# Editing a nanobody against endonuclease III

The target is endonuclease III from Secundilactobacillus oryzae, possibly just one domain of it.

Target sequence: MLGVSNWLKTRNDDLDQFKRLRKADLRKELLTIKGIGNETADYILMYVLDKPTFMVDTYARRLFSMLGTEIPAKYDEFQRLVETNVTLDLDGFREFHALIVEFGKLVKRPVDFEQSFLAGQKLNL

Starting nanobody, numbered sequentially along the chain: QVQLVESGGGLVQTGGSLRLSCAASGRTSSTAAMGWFRQAPGKEREFVSSILLIAGFTFYANSVKGRFTISRDNAKNTVYLQMNSLKAEDTAVYYCAASRSLSGSASDPDNYDYWGQGTQVTVSS

Folding the sequences together gives this model.
């Protein structure tokens, strides 16, 4: 499978042609590219192709674990759980990703969590 | 830059109700939480309530829990504070505040980056 640059050439480097496609179809194509995993595919979908997307990373798993959420082991199952229970537009998901990362950099231990805005909160999806 | 404008303050009798609004404008996508603080004459500014703009988690000071309800309307970038069963002790200037981060305590005013100019709530017999 060709790299991302070669994938873009299949539609003449025209991002608008890609943006007209459904997220699920684009995601399937991206995942066939050698070296492209779930997180990289979702980064491209959200930040390059303007598709509202929940990125499942270590910070996201930590945050939801601290909130007591029953987290599916599989990436796509957790992503689907969040995307079906959270109503956000594109800018909302981009900010959610940024907040999750910033929170994870500063809130690593349970004591940090109990000193955060999220102290005492639980999230059941 | 985010601007916050409070409204809905006024004079109300003990046991009455009042609804405060805080309209956010500017770069509102960069805010993680919004909340309410109040300051009575001669007292320190104190935490009242906050709401996370992602997931809608709410937090209340013990003195208002059960009487006040914070809510939001994402379409209008507006946060509300419904105040019921008002007491003389609730008399204060009420300030809306917004934070870009969730890593610090919701009750600490130093963790809020943007502030409104305040709206007066007066509870009389």
């Amino acid at each position: 499978m060709l790299g991302v640059s070669n994938w873009l050439k299949t539609r003449n480097d025209d991002l608008d042609q890609f943006k007209r496609l459904r997220k699920a179809d684009l995601r399937k194509e991206l995942l066939t590219i050698k070296g492209i995993g779930n997180e990289t595919a979702d980064y491209i979908l959200m930040y390059v192709l303007d598709k509202p997307t929940f990125m499942v990373d270590t910070y996201a798993r930590r945050l939801f674990s601290m909130l007591g959420t029953e987290i599916p082991a599989k990436y796509d199952e957790f992503q689907r759980l969040v995307e079906t229970n959270v109503t956000l537009d594109l800018d909302g998901f981009r900010e959610f990703h940024a907040l999750i990362v910033e929170f994870g950099k500063l809130v690593k231990r349970p004591v940090d969590f109990e000193q955060s805005f999220l102290a005492g909160q639980k999230l059941n999806l | 830059q985010v601007q916050l404008v409070e409204s809905g303050g006024g004079l109300v009798q003990t046991g009455g109700s009042l609804r405060l609004s805080c309209a956010a404008s500017g770069r509102t996508s960069s805010t993680a939480a919004m909340g309410w603080f109040r300051q009575a004459p001669g007292k320190e500014r104190e935490f009242v309530s906050s709401i996370l703009l992602i997931a809608g988690f709410t937090f209340y000071a013990n003195s208002v829990k059960g009487r006040f309800t914070i809510s939001r309307d994402n379409a209008k970038n507006t946060v509300y504070l419904q105040m019921n069963s008002l007491k003389a002790e609730d008399t204060a200037v009420y300030y809306c505040a917004a934070s870009r981060s969730l890593s610090g305590s919701a009750s600490d005013p130093d963790n809020y980056d943007y502030w409104g100019q305040g709206t007066q709530v007066t509870v009389s017999s």

Every structure and effect on binding described here is a computational prediction, and none has been measured.

## Step 1

Four edits alter CDR3: L to A at position 102, A to L at 106, S to D at 107 and N to D at 111. The starting design has no reliable pose, so the old residues have no known partners. The variant is predicted to bind more weakly. It too lacks a reliable pose, leaving no contacts to explain why, and the starting design remains the incumbent.

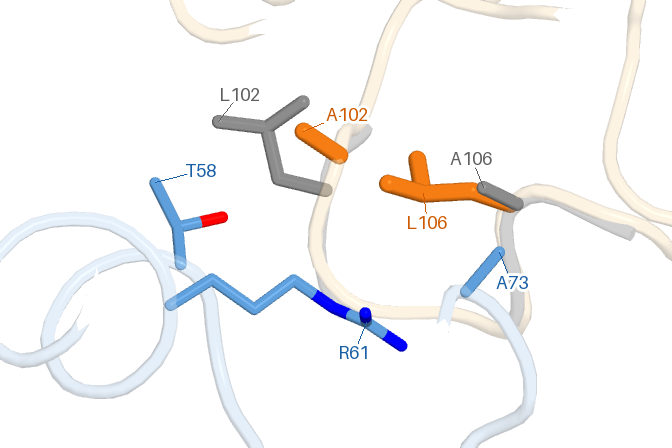
The edits at 102 and 106 near target T58, R61 and A73, with old side chains gray, new ones orange and target residues blue. In every panel, a dashed line is a polar contact in that particular model; the description keeps to bonds found in a majority of the models.

## Step 2

The edits are A to L at position 55 in CDR2, with G to V at 104, S to P at 105 and D to N at 110 in CDR3, again at sites without known partners. Predicted affinity rises sharply, and all four are carried forward.

A defined pose emerges. Binder L55 rests on target F96, P105 meets target Q115, and V104 hydrogen-bonds to target F117, backbone to backbone. N110 makes no lasting contact. Added nonpolar surface and a stiffer CDR3 may both help, but no edit is isolated.

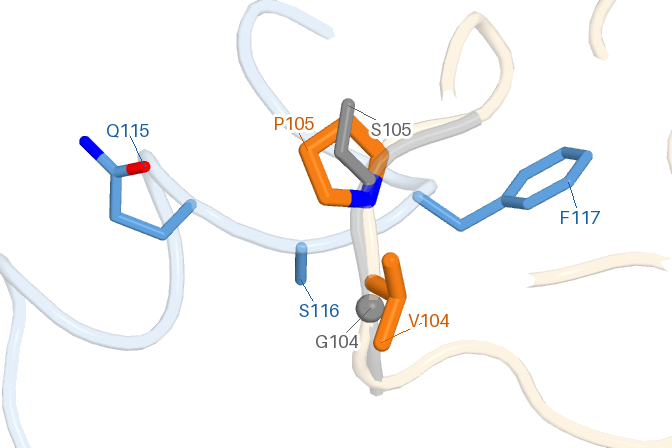
G to V at 104 and S to P at 105, with target Q115, S116 and F117.

## Step 3

This step combines S to D at position 30, F to N at 57, L to Y at 102 and A to L at 106. Binder S30 grazes target E95, and F57 lies against target L67, L118, Q121, K122 and L123. Binder L102 touches target F103 and F117, also bonding to the latter's backbone, and A106 touches F117.

The set is predicted to weaken binding greatly and is dropped. No credible pose remains. Removing a well-packed ring and placing an acid near E95 are both plausible causes.

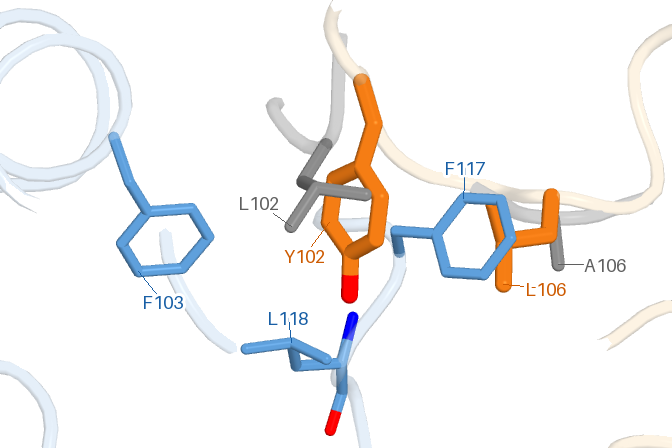
L to Y at 102 and A to L at 106, with target F103, F117 and L118.

## Step 4

Next come S to V at position 30, which brushes target E95, and V to R at 104, whose backbone bonds to target F117. The pair is predicted to be harmless but no improvement, so the incumbent stays.

V30 has no steady partner, R104 keeps the backbone bond, and binder L102 picks up target L99. Position 104 probably contributes mainly through its backbone, which would explain why such different side chains serve.

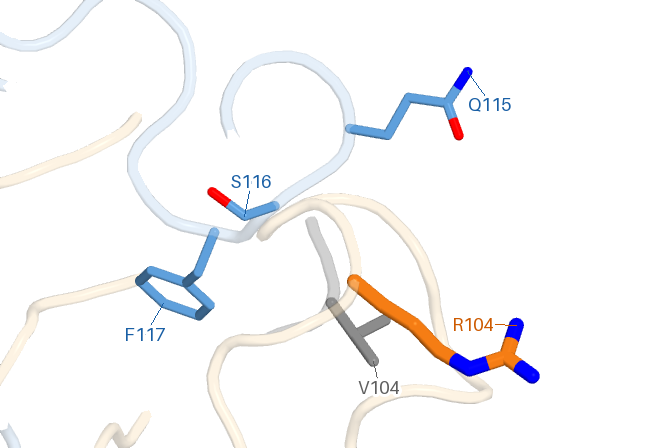
V to R at 104, with target Q115, S116 and F117.

## Step 5

The only edit is A to R at position 106, where alanine sits against target F117. Predicted affinity falls steeply, and the edit is rejected.

The arginine merely grazes target N124, while binder F57 loses target K122 and F59 loses F117. In this design, the long, charged side chain apparently finds no place beside the ring.

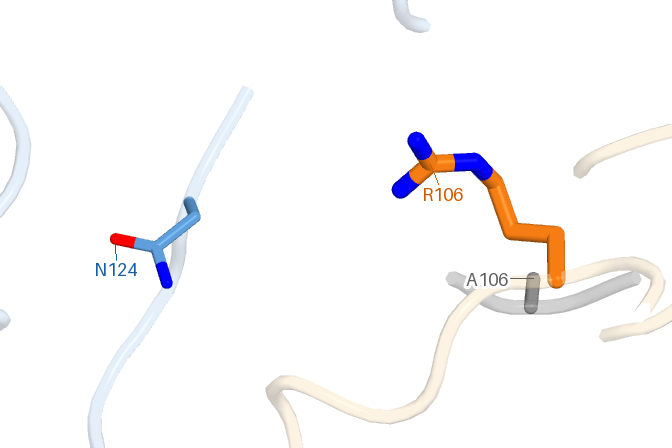
A to R at 106, with target N124.

## Step 6

The same alanine on target F117 undergoes a smaller edit, A to S at position 106. This is predicted to weaken binding, and alanine stays. Serine still touches F117, so the contacts do not explain the loss, though burying a hydroxyl against a ring may be costly.

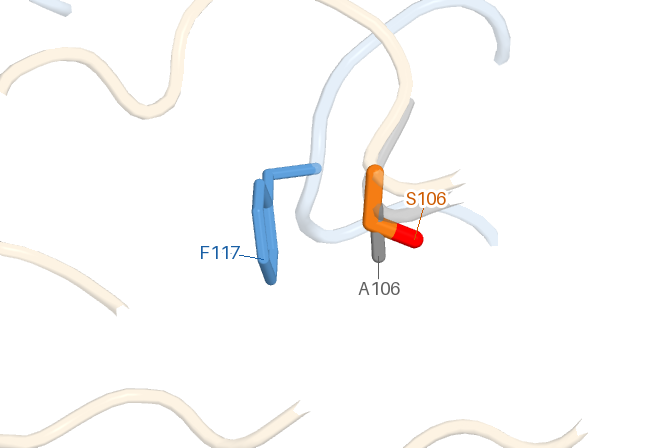
A to S at 106, with target F117.

## Step 7

In CDR1, the edit is A to Y at position 32, which contacts target L99. The variant is predicted to bind more tightly and becomes the incumbent.

Y32 keeps that contact, binder L102 also reaches target L99, and the backbone of binder S30 hydrogen-bonds to target E95. The broad ring probably covers the leucine better and helps seat CDR1 on this helix.

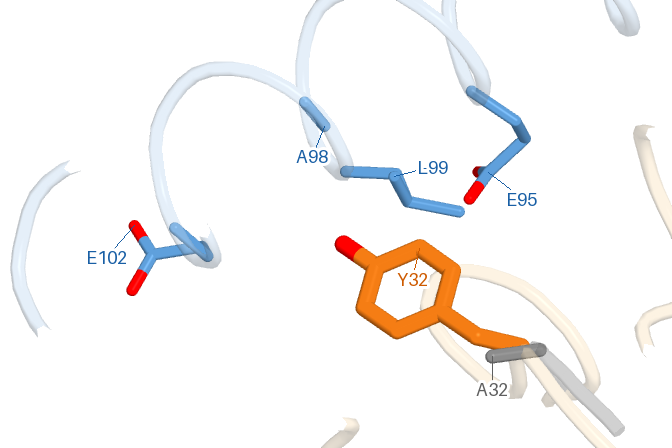
A to Y at 32, with target E95, A98, L99 and E102.

## Step 8

The edits are A to P at position 106, which rests on target F117, and Y to T at 112, which only skims it. Together they are predicted to be very harmful, and neither is kept.

P106 still touches F117, but T112 has no stable contact and the pose moves. Binder Y32 leaves target L99 for G92, S30 loses its bond to E95, and A33 loses F117. Either edit may reshape CDR3 enough to unseat CDR1.

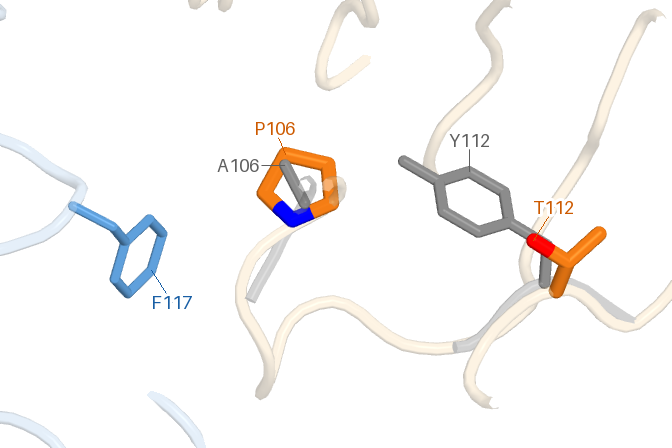
A to P at 106 and Y to T at 112, with target F117.

## Step 9

This step makes Y to L at position 32, F to L at 59, S to V at 103 and A to Y at 106. The old residues touch, respectively, target L99, F117 with Q121, L106, and F117. The variant is predicted to bind far more weakly and is discarded.

V103 reaches target L99 and F117, but L32 only brushes E95, and L59 and Y106 have no lasting partners. Binder L102 and V104 lose their backbone bonds to F117, and S30 loses its bond to E95. These broken bonds likely matter, whichever edit is responsible.

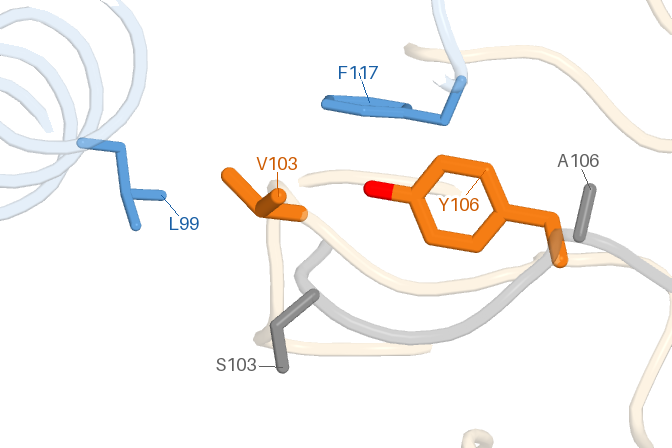
S to V at 103 and A to Y at 106, with target L99 and F117.

## Step 10

A to R at position 106 returns, now alongside binder Y32, again replacing the alanine on target F117. Predicted affinity falls a long way, so the incumbent stands.

R106 finds no steady partner, and the pose shifts much as in step 8, with Y32 moving from target L99 to G92. A poor fit in CDR3 seems to disturb distant contacts.

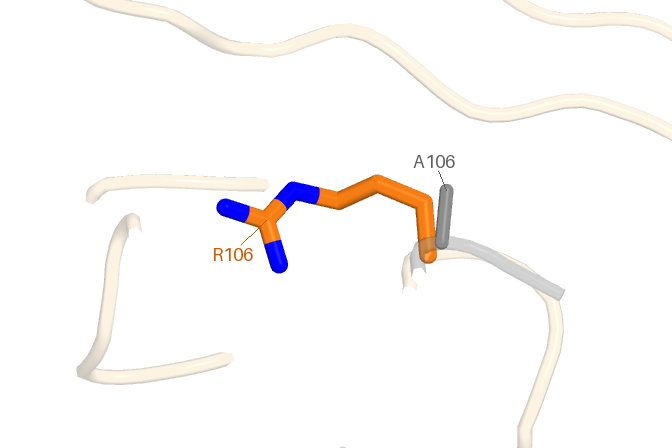
A to R at 106, with no target residue near enough to draw.

## Step 11

The edits are S to P at position 29, Y to H at 32, F to Y at 57 and L to M at 102. Binder S29 grazes target E95, Y32 covers L99, F57 occupies the patch around L67 and L118, and L102 spans L99, F103 and F117. The combination is predicted to weaken binding severely and is dropped.

P29 has no steady contact, while H32 retains target L99. Y57 bonds to the backbone of target K122 but loses L67 and L123, and binder M102 and I54 lose L99. The new hydrogen bond probably cannot repay the lost hydrophobic packing.

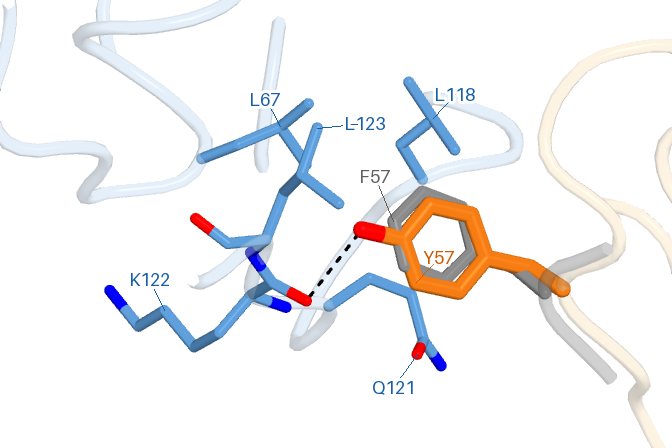
F to Y at 57, with target L67, L118, Q121, K122 and L123.

## Step 12

Two side chains shrink: T to S at position 58, whose backbone bonds to target Q121, and L to V at 102, which spans target L99, F103 and F117. The pair is predicted to be harmful and is not kept.

S58 only skims Q121. V102 keeps its backbone bond to F117 but no longer packs against that residue, and binder I54 loses target L88 and L99. Valine may be too short, though its effect is not isolated.

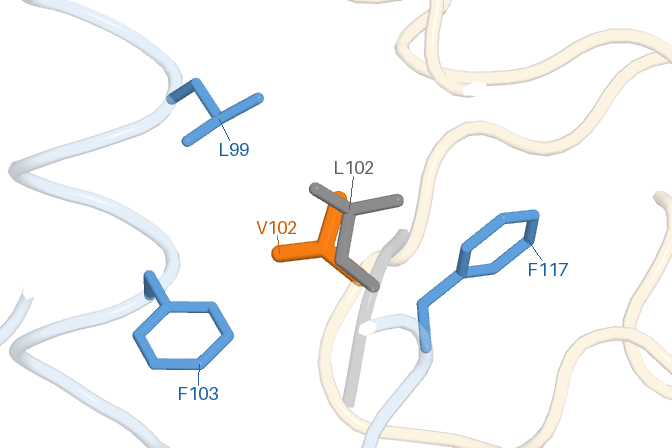
L to V at 102, with target L99, F103 and F117.

## Step 13

The same leucine among target L99, F103 and F117 is edited alone, L to Y at position 102. The result is predicted to bind much more weakly, and leucine stays.

Tyrosine keeps the old contacts, adds target E102, and bonds to the backbones of target L99 and F103, while binder S30 loses its bond to E95. The contacts do not readily explain so large a loss, but the ring may crowd the site.

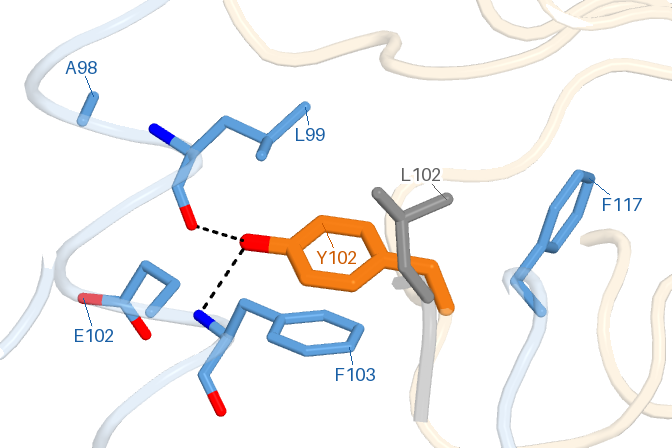
L to Y at 102, with target A98, L99, E102, F103 and F117.

## Step 14

The edit is L to T at position 52 in CDR2, where leucine lightly touches target L99, F117 and L118. It is predicted to strengthen binding and joins the incumbent.

T52 only brushes F117 and L118, but binder S99 and Y112 now pack against F117. The smaller side chain may let its neighbors close around that ring.

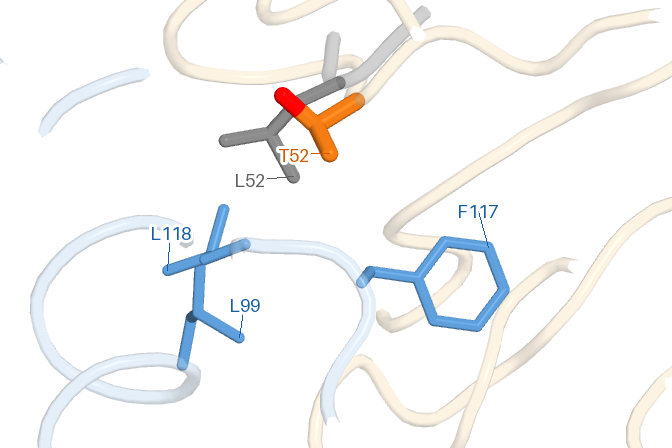
L to T at 52, with target L99, F117 and L118.

## Step 15

The edits are S to A at position 103, which touches target L106, and A to R at 106, which touches target F117. Predicted affinity rises, and both are kept.

A103 stays on target L106. R106 now lies against F117 and hydrogen-bonds to the backbones of target F117 and A119. Binder L55 gains target V86, while T58 loses its bond to Q121. The arginine differs from that of step 10 only in its context: T52, A103 or both probably let it settle.

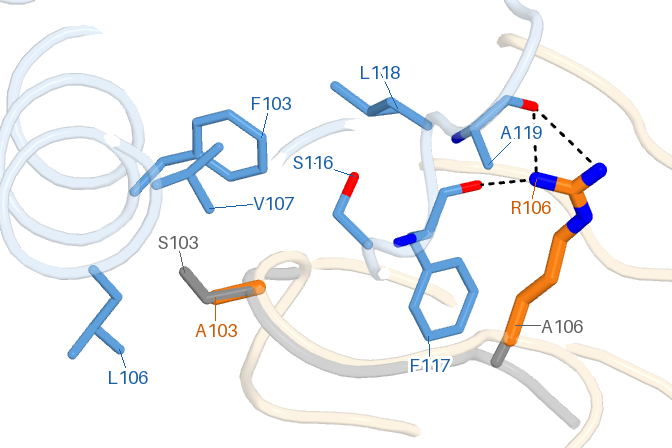
S to A at 103 and A to R at 106, with target L106, F117 and A119 among those drawn.

## What the target favors

The design from step 15 is the best overall, with a confidently modelled interface and far tighter predicted binding than the start.

Final sequence: QVQLVESGGGLVQTGGSLRLSCAASGRTSSTYAMGWFRQAPGKEREFVSSITLILGFTFYANSVKGRFTISRDNAKNTVYLQMNSLKAEDTAVYYCAASRSLAVPRSDPNNYDYWGQGTQVTVSS

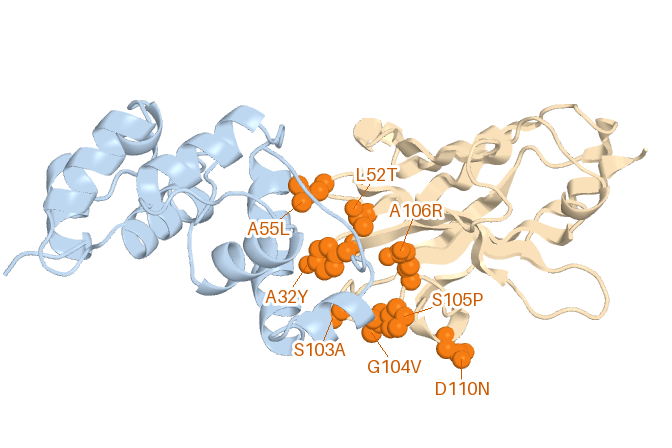
The final complex, with the target pale blue, the binder pale orange and side chains that differ from the start as orange spheres.

The predictions favor a largely hydrophobic interface centered on target F117. Binder positions 102 and 104 bond to its backbone, while A33, S99, R106 and Y112 help surround it. Leucine is the preferred side chain among those tried at 102, whereas 104 appears more tolerant. Alanine at 103 and proline at 105 meet target L106 and Q115.

On the target helix bearing E95, F96 and L99, the models favor tyrosine at binder position 32 and aliphatic side chains at 54 and 55, with the backbone of S30 bonding to E95. Phenylalanines at 57 and 59 cover target L118 and Q121, and threonine suits 52 better than leucine does.

The predictions argue against tyrosine at 102, serine at 106 and, less certainly, trading nonpolar packing for a hydrogen bond at 57. Arginine at 106 is favored only in the design carrying T52 and A103, so it should not be introduced without regard to those positions.